# Mutating a minibinder against GrpE

The target was protein GrpE from Micrococcales, possibly a single domain of it.

Target sequence: MTEELDAAKAEAAEHKDALARLQAEYVNYRNRITRDRAGDRDATVASVIERLLPVLDDLDLARKHGDLEDGPLALIAQKLEGAFGDLDVERVGEVGEVFDIAKHEAIAQLPNPEATEETVADVVQIGYRIGERLLRAAKVAVQVPSA

Starting binder sequence: MDIDEIYEKYSDFLDTLNPRFVRILRQLLRAGQAREARKYLRAFYKYYGRYFNKGQRRELRKLYRDLSRLIRSQ

Computed backbone of the complex, before any changes:
């Protein structure tokens, strides 16, 4: 009687420990699947936006030439840029900012004896990010200190 | 042909282009920076080339070739 009870308790404890391990493994598995699916959706959205960046580039070119001051194209551009803003898509790269390898790609260096640090002298191709994800770095000309 | 001769050859042509582009390119040429001038020219042509007419594109390609020859001669 006592020996049978002790054996049953030991087996029950082993099963309880096994269930706890299985539950932990299931939770870990489920959490991994959820993270993978969220990451896949974010990557897909970023991929779609990346394919649309040339449209934004053409709008930026048109704006620089004064072709977006008014009229129907200006309204369409404003709506498109608003929609990208609603998706947390932001421009990267501005003349005068400190060069940052996390944001910028230097395509040329301009020696400047008055410069005390590396700064953006010109933005040749504007960069973009969505939230914290860099979609592409800004391609810039950089002023560099010189002797 | 050296960098000063290249600058003089293209100076009048550059005056016909967008002043912001020309300013950076002139600074690089005047500083003797043939490699950097070619890099900048290539990048700007790639992204803004559609705003140049055929004659302007032809002159920019000539400038690119002259810079390339100078770089190879160094």
């Amino acid at each position: 009687m006592t020996e049978e009870l002790d054996a049953a308790k030991a087996e029950a404890a082993e099963h309880k420990d096994a269930l706890a391990r299985l539950q932990a493994e299931y939770v870990n598995y489920r959490n991994r699947i959820t993270r993978d699916r969220a990451g896949d959706r974010d990557a897909t959205v970023a991929s779609v936006i990346e394919r649309l960046l040339p449209v934004l580039d053409d709008l930026d070119l048109a704006r620089k030439h004064g072709d977006l001051e008014d009229g129907p194209l200006a309204l369409i551009a404003q709506k498109l840029e608003g929609a990208f803003g609603d998706l947390d898509v932001e421009r990267v790269g501005e003349v005068g900012e400190v060069f940052d390898i996390a944001k910028h790609e230097a395509i040329a260096q301009l020696p400047n004896p008055e410069a005390t640090e590396e700064t953006v002298a010109d933005v040749v191709q504007i960069g973009y990010r969505i939230g914290e994800r860099l979609l592409r770095a800004a391609k810039v000309a950089v002023q560099v200190p010189s002797a | 042909m050296d960098i000063d001769e290249i600058y003089e050859k293209y100076s009048d042509f550059l005056d016909t282009l967008n002043p912001r582009f020309v300013r950076i390119l002139r600074q690089l040429l005047r500083a003797g920076q043939a490699r950097e001038a070619r890099k900048y020219l290539r990048a700007f042509y790639k992204y803004y080339g559609r705003y140049f007419n055929k004659g302007q594109r032809r002159e920019l390609r000539k400038l690119y070739r002259d810079l390339s020859r100078l770089i190879r001669s160094q």

All structures and binding effects described here were computed, and however plausible, none was measured.

## Helix 3 along the target's strands

The first candidate, K39L, ranked far lower than the starting design. The binder's K39, on helix 3, had only grazed the target's I107 and A108, yet with leucine there the model could not place the binder reliably. Such light contact did not explain so large an effect.

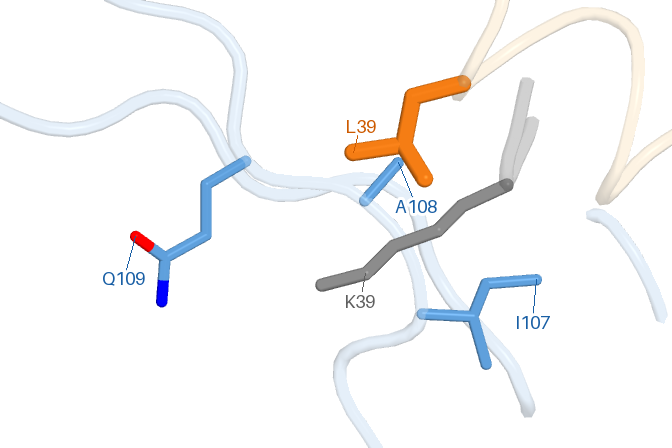
K39L beside target I107, A108 and Q109, with the old side chain in gray, the new one in orange and target residues in blue. These views use one predicted model apiece and draw its polar contacts as dashes; the discussion ignores those that don't recur across predictions.

With Y40G, predicted affinity decreased sharply. The binder's Y40 had hydrogen-bonded to the target's D122 and rested against V124 and A141, and the glycine version had no dependable bound structure. Glycine offers neither ring nor hydroxyl, and it may also have loosened the helix.

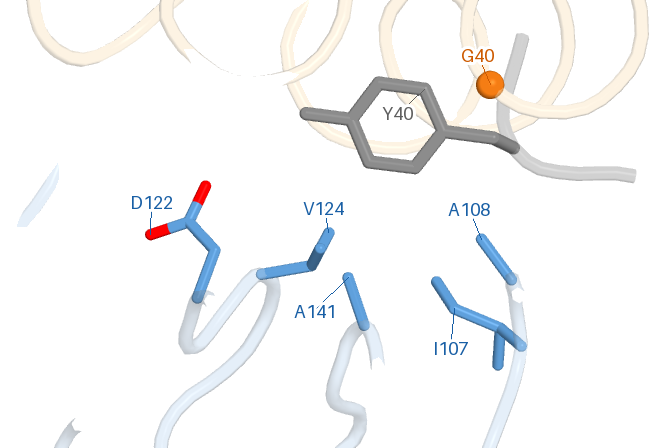
Y40G with target I107, A108, D122, V124 and A141.

E36T made predicted binding weaker. The binder's E36 had lain against the target's Q109 and hydrogen-bonded to its backbone, whereas threonine packed on A108. Binder R20 picked up target D122, but binder Y40 lost target A141. Threonine was probably too short to reach the backbone of that strand.

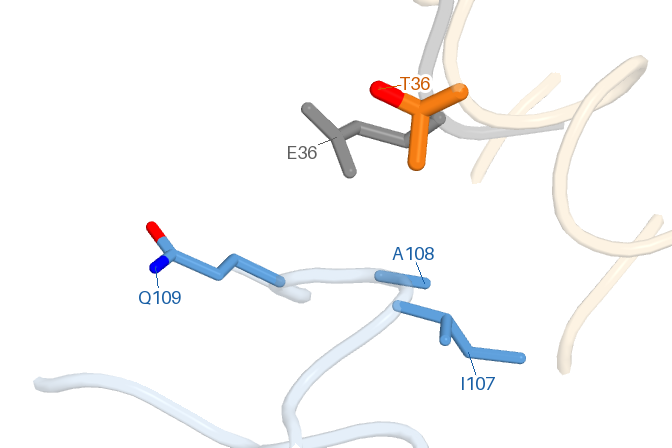
E36T near target I107, A108 and Q109.

## Around the target's V124

Y48Q, further along helix 3, increased predicted affinity greatly. Glutamine kept the tyrosine's packing on the target's L61 and its hydrogen bond to the V124 backbone, while giving up a hydrogen bond to K64. Elsewhere, binder R20 settled against target V95 and D122, and binder Q27 left target L110. A slimmer, more flexible polar side chain may have let the binder seat better between the target's helix and strand. This candidate became the running best.

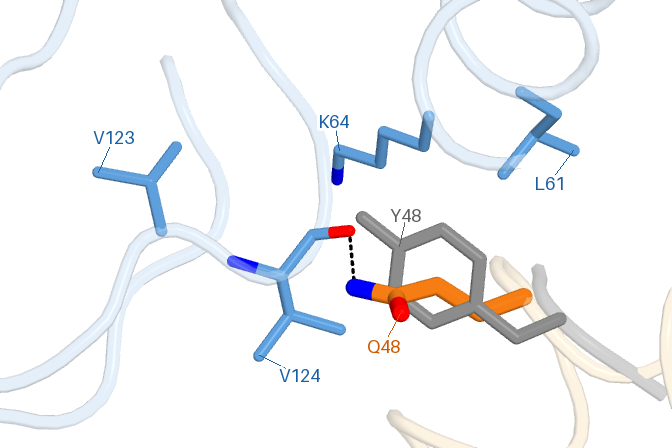
Y48Q among target L61, K64, V123 and V124.

Y40F ranked lower than the new running best. Phenylalanine still covered the target's V124 and A141 and also reached A108, but it could not hydrogen-bond to D122. Binder R20 also lost target V95. Since the mutation removed only a hydroxyl, that group appeared to contribute something that ring packing could not replace.

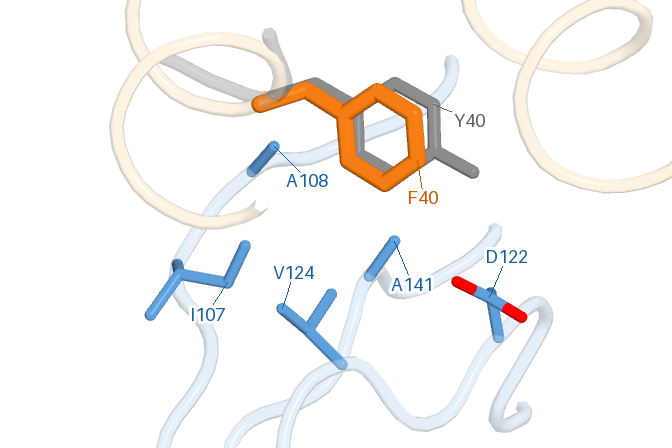
Y40F facing target I107, A108, D122, V124 and A141.

Q33R+Q48M was much less likely to bind, by the model. In the running best, the binder's loop residue Q33 lay on the target's P111, and binder Q48 met target L61 and the V124 backbone. The double mutant yielded no trustworthy complex. Methionine lacks the amide that suits a backbone hydrogen bond, but the new charge in the loop could also have been responsible.

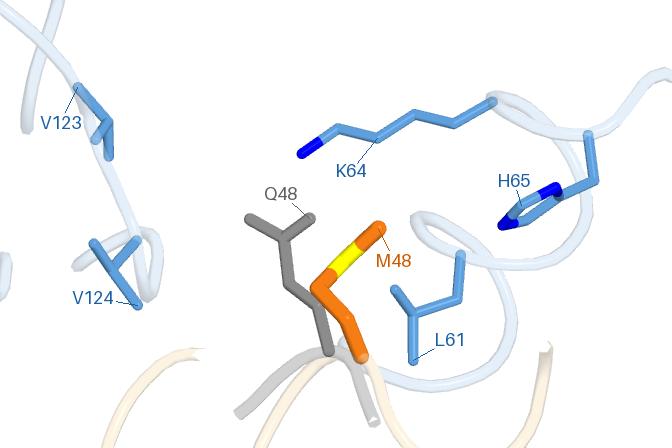
Q48M with target L61, K64, H65, V123 and V124.

Predicted binding was far weaker with A43Y. The binder's small A43, on helix 3, had packed against the target's I107. Tyrosine kept that contact and extended to K139, while binder K39 moved onto target I107. The added contacts did not account for the drop, though a bulky ring might have disturbed the close approach of helix to target.

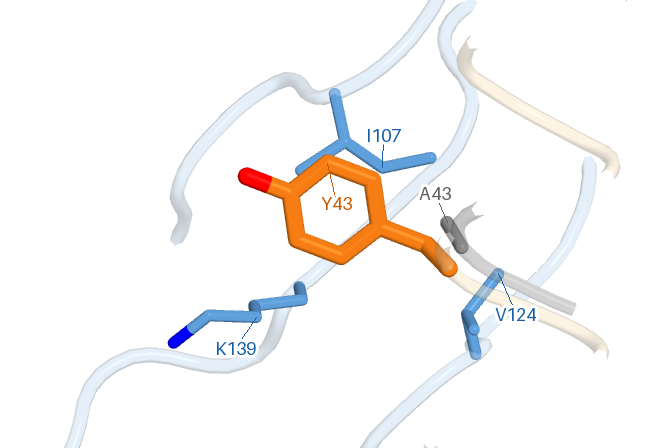
A43Y next to target I107, V124 and K139.

L28K+F44W decreased predicted affinity steeply. The binder's L28, on helix 2, had packed against the target's L110, while binder F44, on helix 3, just brushed target V124. With both replaced, no convincing binding arrangement emerged. Lysine put a charge where two leucines had met, and tryptophan added bulk, so either was a possible cause.

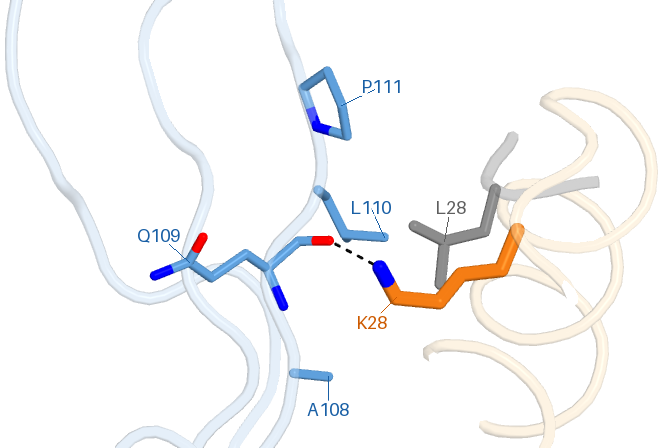
L28K beside target A108, Q109, L110 and P111.

F44W alone left predicted affinity essentially unchanged. The tryptophan packed on the target's V124 and hydrogen-bonded to D122, with no net benefit, and it was not carried forward. Because it was tolerated, the previous loss pointed to L28K, probably because a charged side chain suited the greasy surface of target L110 poorly.

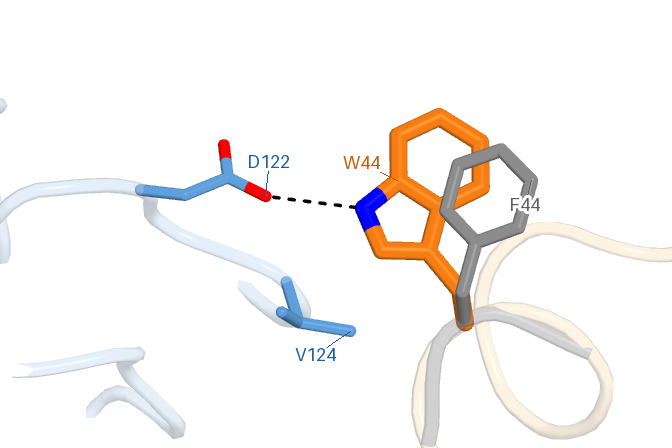
F44W with target D122 and V124.

## Helices 2 and 3 from the target's V95 to A141

The candidate I24M+A43D ranked far below the running best. On helix 2, methionine kept the isoleucine's contacts with the target's L110, A121 and D122 and added A141. Aspartate, like the alanine before it, lay on target I107. Binder Q27 regained target L110, and binder R20 lost target V95. Pressing a carboxylate against a hydrophobic side chain was plausibly costly, although the two mutations were not tested separately.

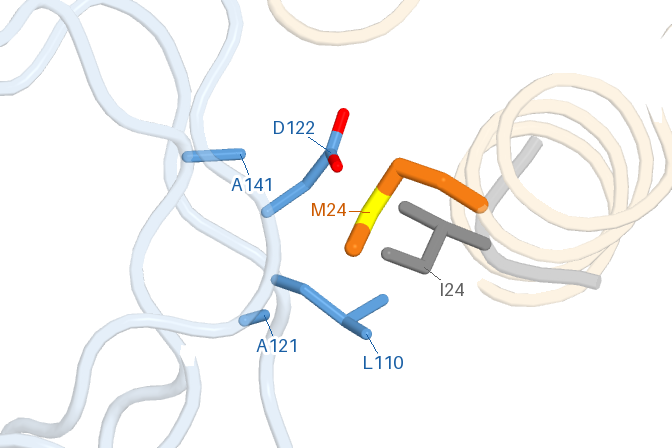
I24M against target L110, A121, D122 and A141.

I24M+Q33F was less likely to bind, by the model. This time the methionine touched the target's L110 and A121 but not D122, and phenylalanine took over the glutamine's contact with target P111. Binder R20 again lost target V95. The milder decline hinted that A43D had added to the previous one, but the cost of I24M itself remained uncertain.

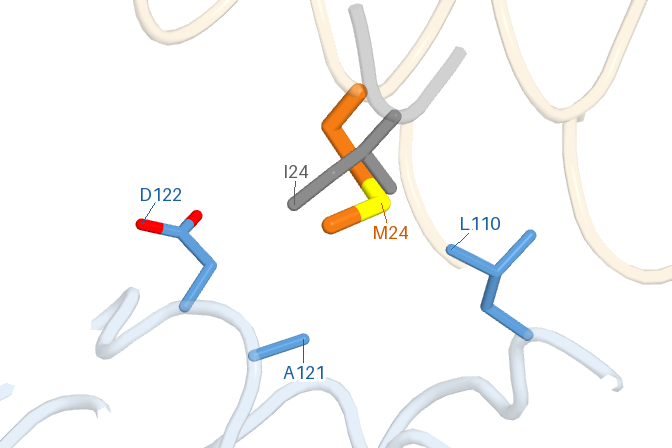
I24M near target L110, A121 and D122.

Y40N weakened predicted binding greatly. Asparagine only skimmed the target's I107, A108, V124 and A141 and made no hydrogen bond to D122. The surrounding interface shifted: binder R23 bonded to the target's A121 backbone, and binder Q27 and E36 packed on target L110 and Q109, respectively. Meanwhile, binder R20 lost target V95 and D122, and binder I24 lost target L110. Taken with glycine and phenylalanine, this suggested that position 40 needed the ring most and the hydroxyl as well.

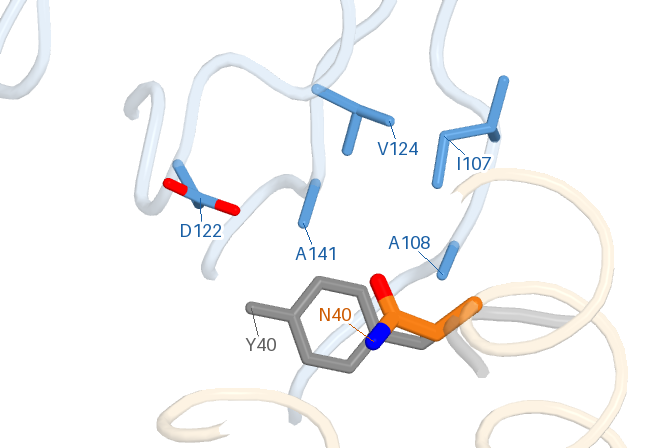
Y40N among target I107, A108, D122, V124 and A141.

For E36N+K39I, predicted affinity decreased by a wide margin. Asparagine lost the glutamate's hydrogen bond to the target's Q109 backbone and hardly reached that residue. Isoleucine packed on target A108, where lysine had merely grazed I107, and binder R50 lost its contact with target L61. The result echoed both the earlier shortening at position 36 and the hydrophobic replacement at 39, so neither could be singled out.

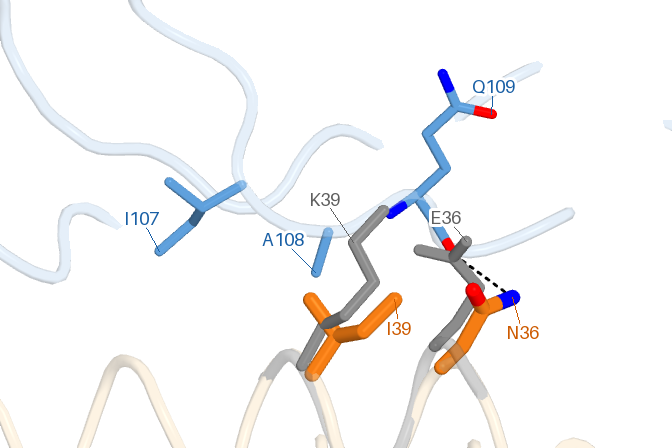
E36N+K39I along target I107, A108 and Q109.

Q27M+E36N also ranked much lower. The binder's Q27, on helix 2, had been in faint contact with the target's L110 and P111, and methionine found no lasting partner. Asparagine again missed the backbone hydrogen bond, only brushing target Q109 and P111. Binder Y40 lost target V124, and binder Y51 lost its hydrogen bond to the target's A62 backbone. A short side chain at 36 was a likely contributor, though Q27M may have shared the blame.

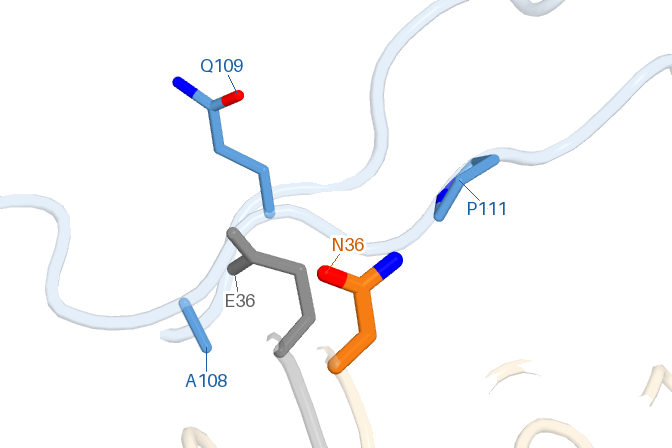
E36N beside target A108, Q109 and P111.

R20K+K39R was far less likely to bind, by the model, although both mutations preserved charge. On helix 2, lysine kept the arginine's contact with the target's D122 but not V95. The new R39 hydrogen-bonded to the target's I107 backbone. Binder Y40 gained target A108, while binder I24 lost target A121. These modest shifts gave no clear reason for the size of the loss.

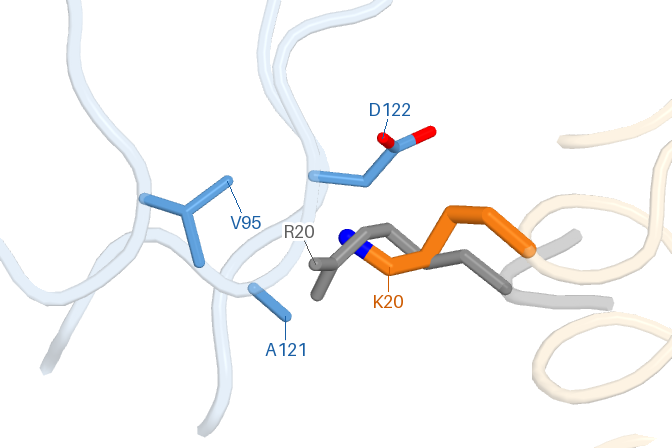
R20K with target V95, A121 and D122.

## The target's helical patch and its strands

L28F+Y51F made predicted binding stronger. Where leucine had met only the target's L110, the binder's F28 spread across A108, Q109 and L110. On helix 3, binder F51 kept the tyrosine's packing on target L61, A62 and H65 and added D58. The hydrogen bond to the target's A62 backbone disappeared, and one formed from the binder's backbone to target H65. Binder Q27 returned to target L110, while binder I24 lost target L110 and D122. Broader aromatic packing at either site could have explained the gain. Both mutations joined Y48Q in the running best.

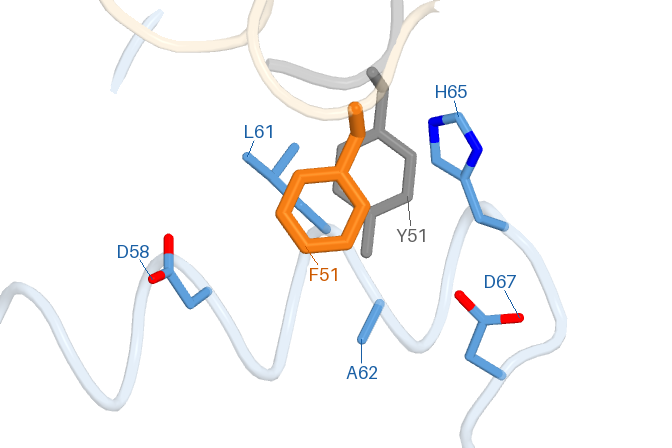
Y51F against target D58, L61, A62, H65 and D67.

R20Q ranked about level with that design. Glutamine stayed against the target's D122 and hydrogen-bonded to it, but gave up V95, and binder R50 lost target L61. Neither the positive charge at position 20 nor the V95 contact therefore seemed essential. The running best kept R20.

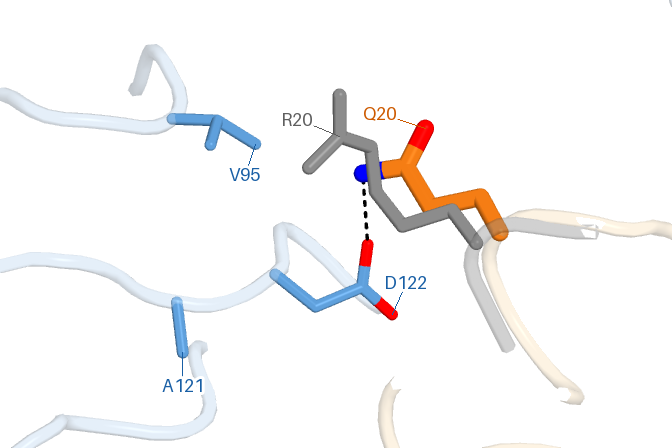
R20Q near target V95, A121 and D122.

With E36Q+F51W, predicted affinity stayed about the same. Glutamine preserved the hydrogen bond to the target's Q109 backbone and also packed on that residue, consistent with length mattering more than charge at position 36. Tryptophan covered target D58, L61, A62 and H65 as phenylalanine had, without the backbone hydrogen bond to H65. Neither mutation was carried forward.

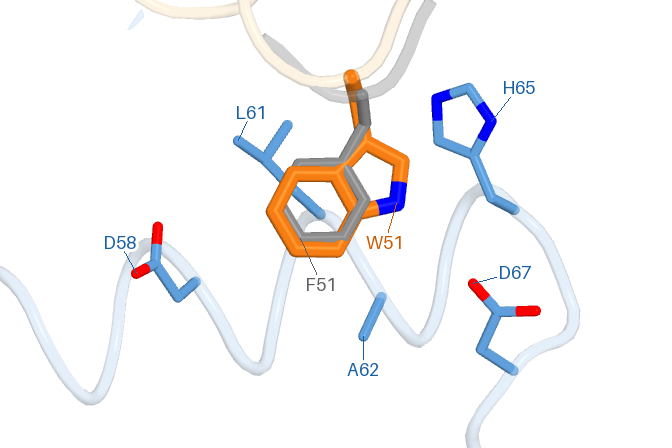
F51W facing target D58, L61, A62, H65 and D67.

## What the predictions favor on GrpE

The best design overall was L28F+Y48Q+Y51F. It ranked far higher than the starting binder, and its interface was modelled with confidence.

Final binder sequence: MDIDEIYEKYSDFLDTLNPRFVRILRQFLRAGQAREARKYLRAFYKYQGRFFNKGQRRELRKLYRDLSRLIRSQ

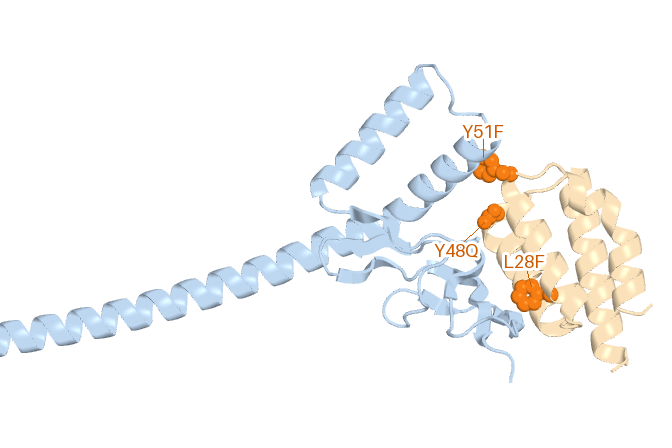
The whole final complex, with the target in pale blue, the binder in pale orange and the side chains that differ from the start as orange spheres.

On the target's strands, the predictions favored tyrosine at binder position 40, with its ring on target V124 and A141 and its hydroxyl toward D122. Binder position 36 did best with glutamate or glutamine, long enough to reach the target's Q109 backbone. Alanine suited position 43, against target I107. Position 28 called for a hydrophobic side chain over target L110, with phenylalanine in the best design, and position 20 accepted arginine or glutamine beside target D122.

Toward the target's helix, the predictions favored glutamine at binder position 48, spanning target L61 and the V124 backbone, which was the clearest single gain. An aromatic residue at 51 covered target D58, L61, A62 and H65. Binder Y47, on target V124, Q125 and K139, and binder R50, in a salt bridge with target D58, also supported the interface but were never varied.

The predictions argued against small side chains at binder position 40, short ones at 36 and a large ring at 43. Paired mutations also cast doubt on charges at 28 and 43 and on methionine at 24 and 48. Every candidate that replaced binder K39 ranked far lower despite that residue's light contact, and added contacts did not by themselves make predicted binding stronger.